Editing a minibinder against PyrR

The target is the bacterial bifunctional protein PyrR.

Target sequence: MEQLLKAADFPAAIKDLALKIAEKETDFSNVAFVGIHTRGIPLANRLYDLFHKEDKKVLRGMLDINLYRDDLSESADKPILKETKIDFNLNDKIVYLVDDVLYTGRTIRAAMDAIFDLGRPRAVHLVVMAKRLGRELPIDTDLVALDVKTKPTDNVKVKFTETDDMDDITVLEAGEY

Starting binder sequence: RKYSKFRLFYSFLDDEEKEDYEEFAKENGDLSEAEVFAEFYLQNFSLFFSRYSADSFKEFLEQ

Modelled complex:
């Protein structure tokens, strides 16, 4: 196990993500941060809180994607459904879709399906705390705090205080997870 | 007009960080507000801002 980012560095990393978003936007009244259940919610909320201090019109939502996953037929268990909470009209919004880690891209594909069933955003951008090697779909983003070089068998774990009692990013080798 | 980027980024600071910035600004009264903030921000949050110099961040803040 190797620690890549410690708790003390999370505020700076997240402010840097916010800076990258601010480089793209001049007005946040049509911007929405939508966290993918469950792992994307902490980062989405922290980003929302940063922008909401200055622009009270910035929006926030939560998205359950379990009904849209392409691997449900291979699962032995019933999917656990979580609450999608998007209390605003998605049409013509600029959506910042938020997750903890970008790996294969399959979660993001499912999230995009869910979003476009609910409305027609003007744009969808992907924001992650970490991205790793191993893409299986043509899905990527530059809105990333940490771009991690991994072996194929490694796992990247992002922890947030809200869900894991601490902030950190670690790499776990095969046999450690 | 849109917000100045300066006001947005100032709002990202917590109360302790704002207090530290105001003290830093008093010590650097010859510089413009954007220059002072850019220097302060980079000194305190430099881990992730390698793509900016103080001058280029000042220019960004002035948008």
């Amino acid at each position: 196990m190797e620690q890549l980012l410690k708790a003390a560095d999370f505020p700076a990393a997240i402010k840097d993500l916010a800076l990258k978003i601010a480089e793209k936007e001049t007005d946040f009244s049509n911007v929405a941060f939508v966290g993918i259940h469950t792992r994307g919610i902490p980062l989405a909320n922290r980003l929302y809180d940063l922008f909401h201090k200055e622009d009270k019109k910035v929006l926030r939502g939560m998205l359950d994607i379990n009904l849209y996953r392409d691997d449900l037929s291979e699962s032995a268990d019933k999917p656990i459904l979580k609450e999608t909470k998007i209390d605003f009209n998605l049409n013509d919004k600029i959506v910042y879709l938020v997750d903890d880690v970008l790996y294969t891209g399959r979660t993001i594909r499912a999230a995009m399906d869910a979003i476009f069933d609910l409305g027609r955003p003007r744009a969808v951008h992907l924001v992650v705390m970490a991205k790793r090697l191993g893409r299986e779909l043509p899905i990527d983003t530059d809105l990333v705090a940490l771009d991690v070089k991994t072996k194929p068998t490694d796992n990247v774990k992002v922890k947030f205080t809200e869900t894991d009692d601490m902030d950190d990013i670690t790499v776990l080798e095969a046999g450690e997870y | 007009r849109k917000y100045s980027k300066f006001r947005l980024f100032y709002s990202f600071l917590d109360d302790e960080e704002k207090e530290d910035y105001e003290e830093f600004a008093k010590e650097n009264g010859d510089l413009s507000e954007a220059e002072v903030f850019a220097e302060f921000y980079l000194q305190n949050f430099s881990l992730f801002f390698s793509r900016y110099s103080a001058d280029s961040f000042k220019e960004f803040l002035e948008q």

Every structure and effect described here is predicted, and none rests on a binding measurement.

1. Problem: The starting binder is the first baseline. Its Ser11 and Phe12, in helix 1, touch target Glu54 and target Ala18, Leu50 and Phe51, respectively, while loop residue Phe48 covers target Leu5, Ala12, Ala13 and Asp16. Is a design with Ser11Pro, Phe12Tyr and Phe48Met worth synthesizing for tighter binding? Solution: No, it is predicted to bind far worse. No reliable complex emerges. Proline may distort the helix, or tyrosine's hydroxyl may suit the nonpolar patch poorly, but neither edit is isolated.

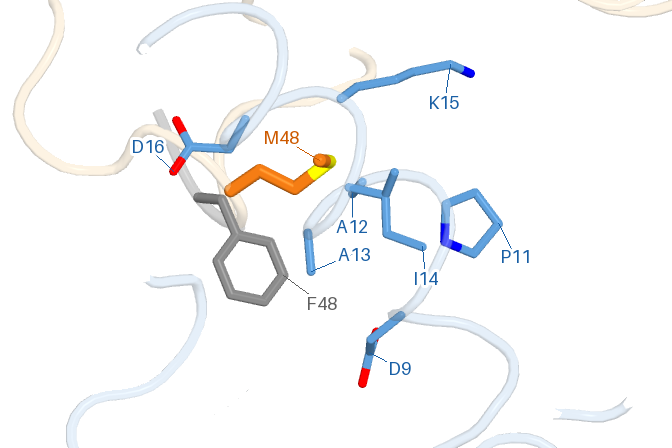
Phe48Met overlaid on the baseline pose near target Ala12, Ala13 and Asp16, with the old side chain gray, the new one orange and target residues blue. Throughout, dashed lines are the polar contacts of just the one model drawn; the description keeps to bonds found in a majority of the models.

2. Problem: Binder Phe49, in a loop, rests against target Asp16 and Leu19. Give a verdict on Phe49Val: tighter, looser or the same predicted binding? Solution: Tighter, and this design becomes the baseline. Valine only grazes those residues, and binder Leu47 loses target Asp9. The contacts do not explain the gain, though a smaller side chain may let its neighbors settle better.

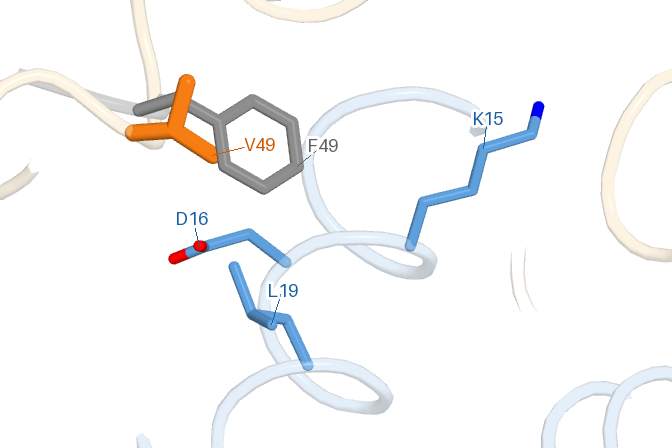
Phe49Val beside target Lys15, Asp16 and Leu19.

3. Problem: In the baseline, binder Tyr3 (loop), Val36 (helix 3) and Glu59 (helix 4) have no lasting target contact. Might Tyr3Lys, Val36Ala and Glu59Arg together make a weaker binder? Solution: Yes, weaker in the prediction, so the baseline stays. Lys3 brushes target Glu54, and the other two remain off the interface. Any cost may lie within the binder's own fold.

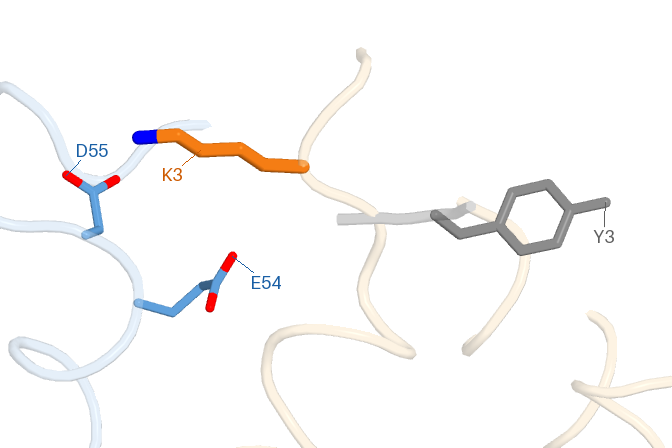
Tyr3Lys near target Glu54 and Asp55, with the old binder overlaid on the new pose.

4. Problem: In binder helix 1, Lys5 hydrogen-bonds to the backbone of target Ala22 and Glu25, Leu8 touches target Phe51, and Phe9 touches target Leu19 and Ala22. Relative to the baseline, would Lys5Leu, Leu8Met and Phe9Leu be expected to raise or lower binding? Solution: Lower it greatly, with no dependable placement on the target. Leucine cannot make lysine's side-chain hydrogen bonds, which is one plausible cause among three simultaneous changes.

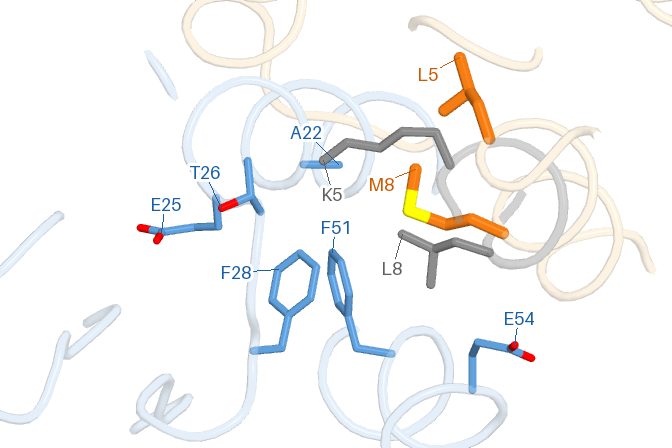
Leu8Met and Lys5Leu overlaid on the baseline pose near target Ala22, Glu25 and Phe51.

5. Problem: Binder Leu8 lies against the ring of target Phe51. Is Leu8Asn alone worth making for tighter binding? Solution: No, predicted binding is far worse. This single edit leaves the model unable to place the binder confidently. Asparagine is close to leucine in size but polar, so the aromatic surface probably needs a nonpolar partner.

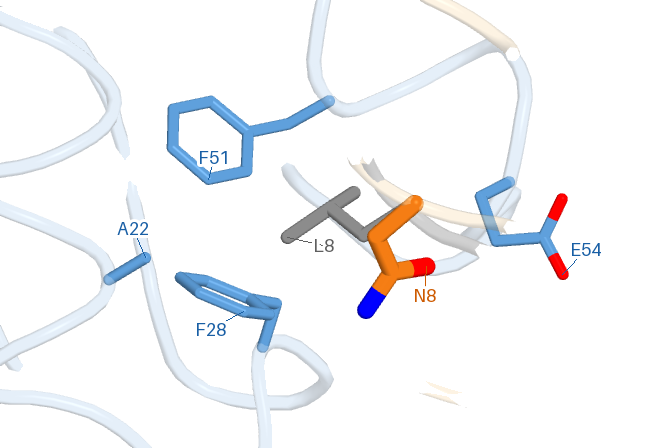
Leu8Asn overlaid on the baseline pose near target Phe28 and Phe51.

6. Problem: Binder Leu8 touches target Phe51, Ser11 skims target Leu50, Lys53 and Glu54, and Phe45 in helix 3 meets target Ala12 and Lys15. What is the predicted verdict on Leu8Tyr, Ser11Asn and Phe45Gln: tighter, looser or the same? Solution: Much looser, without a trustworthy pose. Tyrosine may be too bulky at position 8, and glutamine gives up an aromatic surface, but their effects cannot be separated.

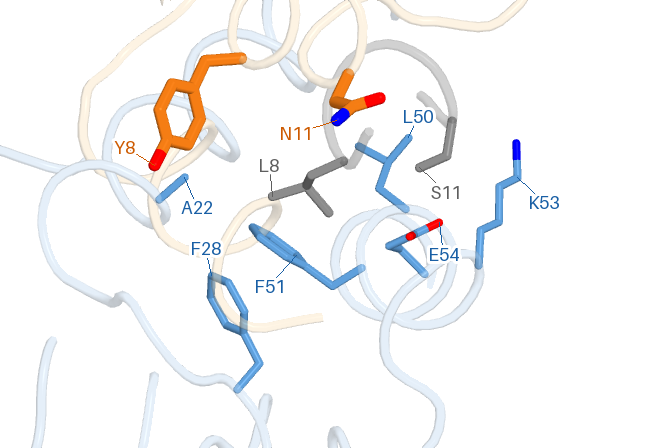
Leu8Tyr and Ser11Asn overlaid on the baseline pose near target Phe51, Lys53 and Glu54.

7. Problem: Binder Arg7 in helix 1 forms a salt bridge with target Glu54, Leu8 contacts target Phe51, and Tyr41 in helix 3 grazes target Lys15. Would Arg7Asn, Leu8Asn and Tyr41Asp weaken the binder? Solution: Yes, greatly, according to the prediction. No convincing complex forms. Leu8Asn did this alone in design 5, so the result says little about the other two edits.

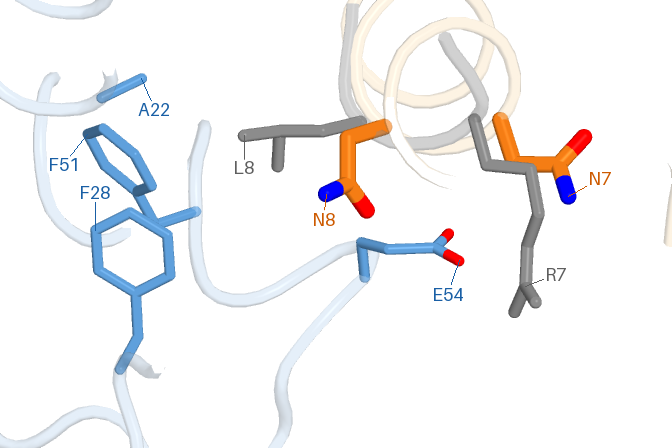
Leu8Asn and Arg7Asn overlaid on the baseline pose near target Phe51 and Glu54.

8. Problem: Binder Phe48 covers target Leu5, Ala12, Ala13 and Asp16, Val49 brushes target Asp16 and Leu19, and Phe60 in helix 4 spans target Leu19, Ala22 and Glu23. Should Phe48His, Val49Phe and Phe60Ile raise or lower predicted binding? Solution: Lower it. His48 keeps only Asp16, Ile60 keeps only Glu23, and Phe49 finds no stable contact. Binder Phe12 and Tyr41 gain target Leu19, while Tyr52 loses it and Phe45 loses its contacts. Reduced nonpolar coverage and the reversal of design 2 may both contribute.

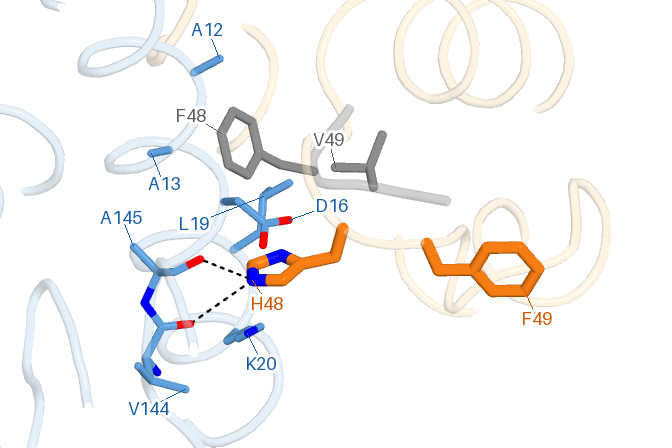
Phe48His and Val49Phe near target Ala12, Ala13, Asp16 and Leu19.

9. Problem: Binder Glu17 in helix 2 pairs with target Lys15, and Phe48 covers the patch around target Ala12. Loop residue Arg51 forms salt bridges with target Asp16 and Glu23, despite lying against the like-charged Lys20. Is a design with Glu17Ile, Phe48Met and Arg51Met worth synthesizing? Solution: No, it is expected to bind far worse, and its pose is uncertain. Removing both charged side chains sacrifices their salt bridges, although losing the Phe48 ring could matter too.

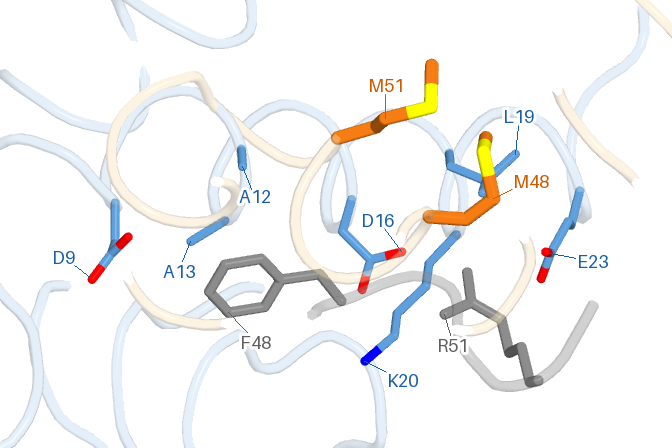
Arg51Met and Phe48Met overlaid on the baseline pose near target Asp16, Lys20 and Glu23.

10. Problem: Binder Ser11 lightly touches target Leu50, Lys53 and Glu54, loop residue Leu13 grazes target Lys53, and Phe57 in helix 4 rests on target Leu19. Give a predicted verdict on Ser11Thr, Leu13Val and Phe57Ile: tighter, looser or the same? Solution: Far looser, with no reliable docking. All three new residues branch close to the backbone, which can strain helices, and isoleucine may fall short of Leu19. The cause remains unresolved.

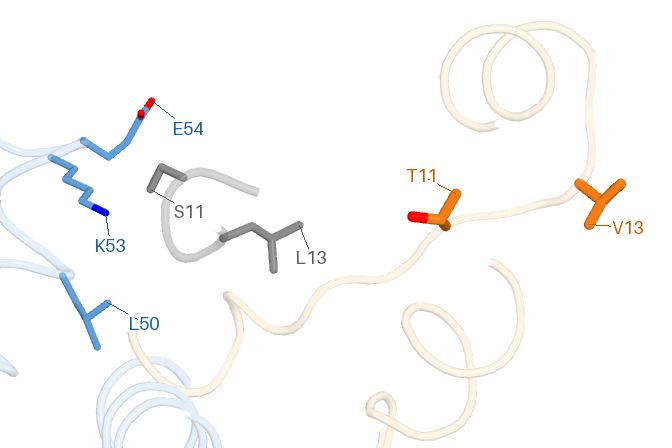
Ser11Thr and Leu13Val overlaid on the baseline pose near target Leu50, Lys53 and Glu54.

11. Problem: Binder Leu8 touches target Phe51, Phe45 touches target Ala12 and Lys15, and Phe48 covers target Leu5, Ala12, Ala13 and Asp16. Might Leu8Arg, Phe45Glu and Phe48Val make a weaker binder? Solution: Yes, a far weaker one is predicted. The model finds no settled arrangement. Two nonpolar contacts become charged and a third shrinks, probably stripping away too much hydrophobic surface.

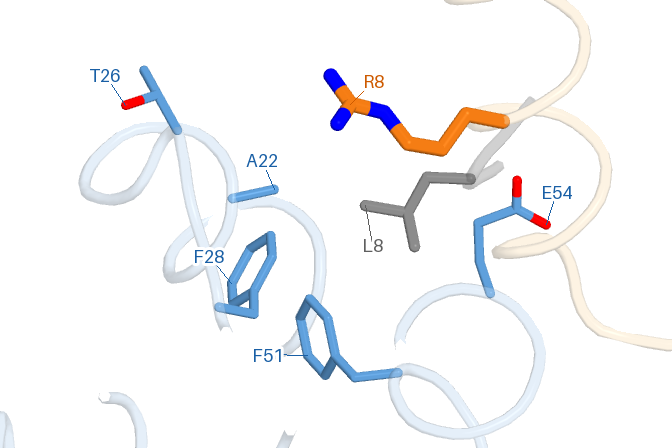
Leu8Arg overlaid on the baseline pose near target Phe28, Phe51 and Glu54.

12. Problem: Binder Phe9 contacts target Leu19 and Ala22, while Tyr3 and Tyr21 (helix 2) have no steady partner on the target. Would Tyr3Lys, Phe9Ile and Tyr21Phe be expected to raise or lower binding? Solution: Raise it greatly, and all three enter the baseline. Ile9 retains only Leu19, Lys3 and Phe21 stay off the interface, and binder Tyr52 loses target Leu19. These contacts do not explain the gain. A better fit or fold is possible, but no single edit can take the credit.

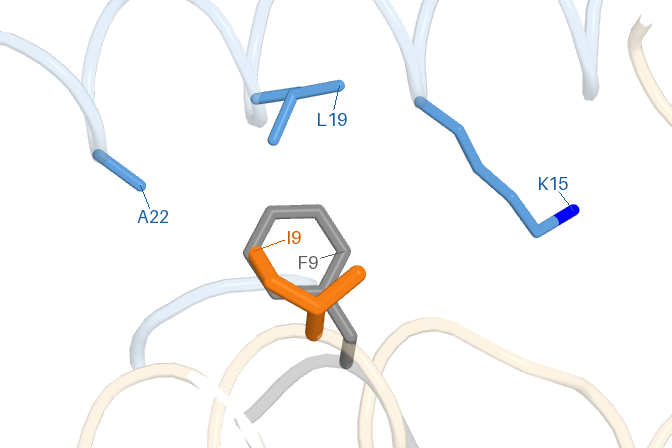
Phe9Ile beside target Lys15, Leu19 and Ala22.

13. Problem: Binder Arg7 lies along target Glu54 and forms a salt bridge with it. Is Arg7Ile worth synthesizing for tighter binding? Solution: Probably not; predicted binding is about unchanged, and Arg7 stays. Isoleucine loses the salt bridge and hardly reaches Glu54. That charge pair seems to contribute little, perhaps because water competes for both partners.

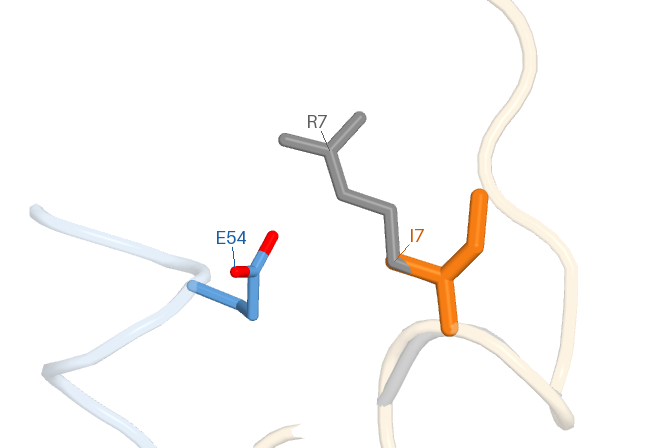
Arg7Ile beside target Glu54.

14. Problem: Binder Phe48 still covers target Leu5, Ala12, Ala13 and Asp16. What is the predicted verdict on Phe48Leu: tighter, looser or the same? Solution: Looser, so Phe48 stays. Leucine leaves all four partners and meets target Leu19 instead. Being nonpolar is apparently not enough: the broad ring probably suits the shallow surface over the two alanines, consistent with the losses in designs carrying methionine, histidine or valine here.

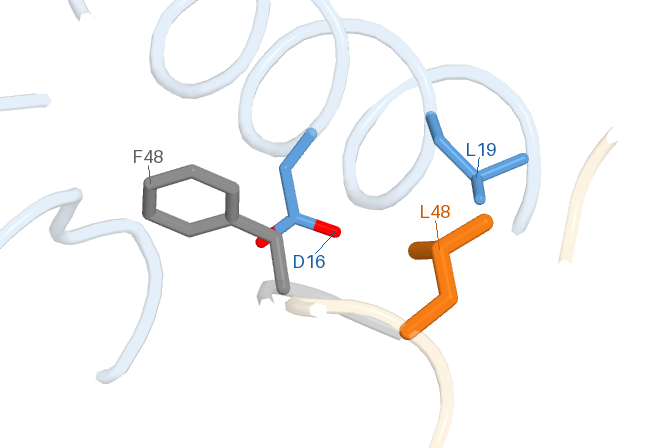
Phe48Leu near target Asp16 and Leu19, with the old binder overlaid on the new pose.

15. Problem: Binder Arg7 pairs with target Glu54, Leu8 now touches both target Phe28 and Phe51, and Glu17 pairs with target Lys15. Would Arg7Glu, Leu8Val and Glu17Ser weaken binding? Solution: Yes, sharply in the prediction, leaving no credible pose. Design 13 suggests that losing Arg7's bridge is tolerable. Repulsion from Glu54, valine's shorter reach and the lost Lys15 pairing remain possible causes.

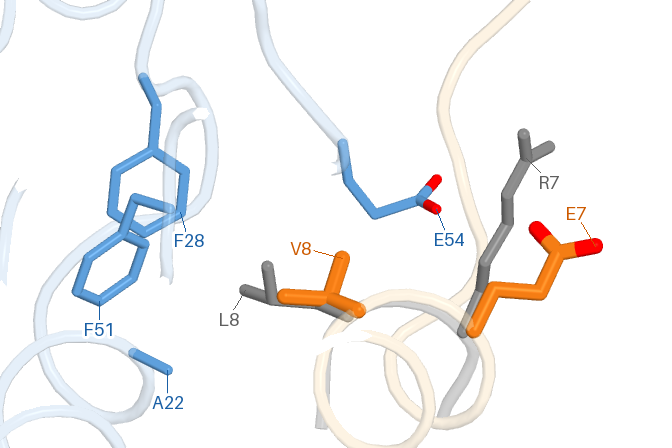
Leu8Val and Arg7Glu overlaid on the baseline pose near target Phe28, Phe51 and Glu54.

16. Problem: Binder Phe12 sits against target Lys15, Ala18, Leu50 and Phe51. Relative to the baseline, would Phe12Leu be expected to raise or lower binding? Solution: Lower it, so Phe12 stays. Leucine keeps the last three partners and makes a backbone hydrogen bond to Lys15. Binder Lys3 gains a salt bridge with target Asp27 and Lys5 a hydrogen bond to target Thr26, while Phe45 loses target Ala12. The added polar contacts apparently cannot make up for a less completely filled hydrophobic site.

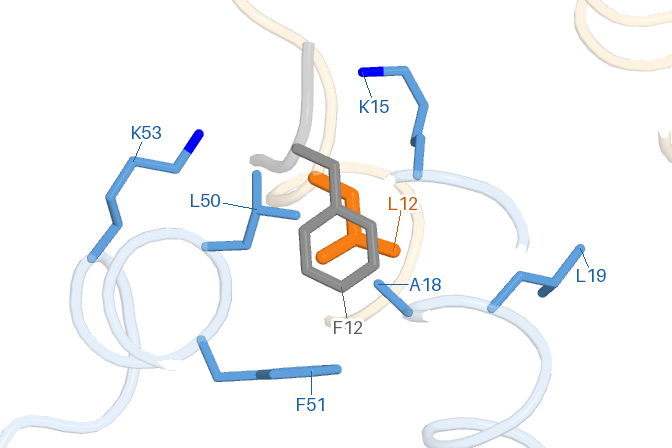
Phe12Leu among target Lys15, Ala18, Leu50 and Phe51.

17. Problem: Binder Phe57 rests on target Leu19. Is Phe57Val worth making for tighter binding? Solution: No, it is predicted to bind far worse. Valine loses steady contact with the target. Binder Tyr41 and Tyr52 pick up target Leu19 and Val49 meets target Asp16, but Arg51 loses its bridge to target Glu23. The ring probably both covers Leu19 and supports its neighbors, which also fits the loss with isoleucine in design 10.

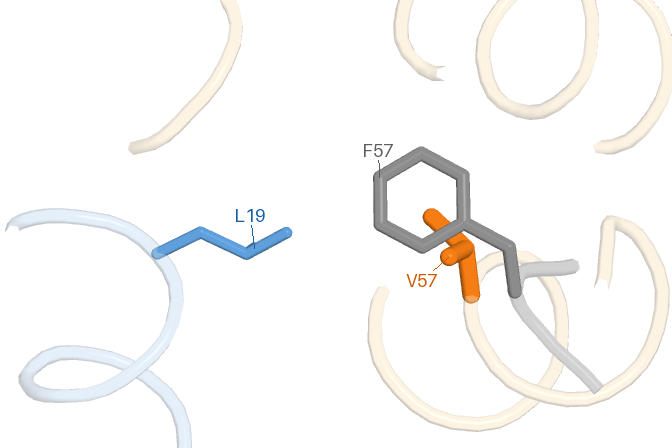
Phe57Val beside target Leu19.

The best overall is design 12, carrying Tyr3Lys, Phe9Ile, Tyr21Phe and Phe49Val. It has a confidently modelled interface and is predicted to bind far better than the start.

Final binder sequence: RKKSKFRLIYSFLDDEEKEDFEEFAKENGDLSEAEVFAEFYLQNFSLFVSRYSADSFKEFLEQ

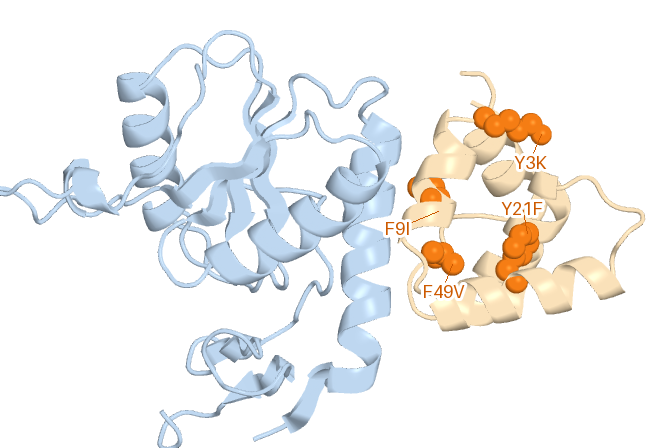
The final complex, with the target pale blue, the binder pale orange and the side chains that differ from the start as orange spheres.

The predictions favor well-fitted nonpolar side chains along the target's helices. Single edits support keeping four binder residues: Leu8 against target Phe28 and Phe51, Phe12 against target Ala18, Leu50 and Phe51, Phe48 over target Ala12 and Ala13, and Phe57 on target Leu19. More bulk is not always favored, since valine beats phenylalanine at binder position 49 and the best design has isoleucine at 9.

The best design also retains binder Phe45 on target Ala12, Phe60 on target Leu19, Lys5 bonded to the target backbone, Glu17 paired with target Lys15, and Arg51 paired with target Asp16 and Glu23, though none was edited alone. Binder Arg7's salt bridge appears dispensable. The predictions argue against a polar residue at binder position 8 and against trading the rings at 12, 48 or 57 for smaller aliphatic side chains.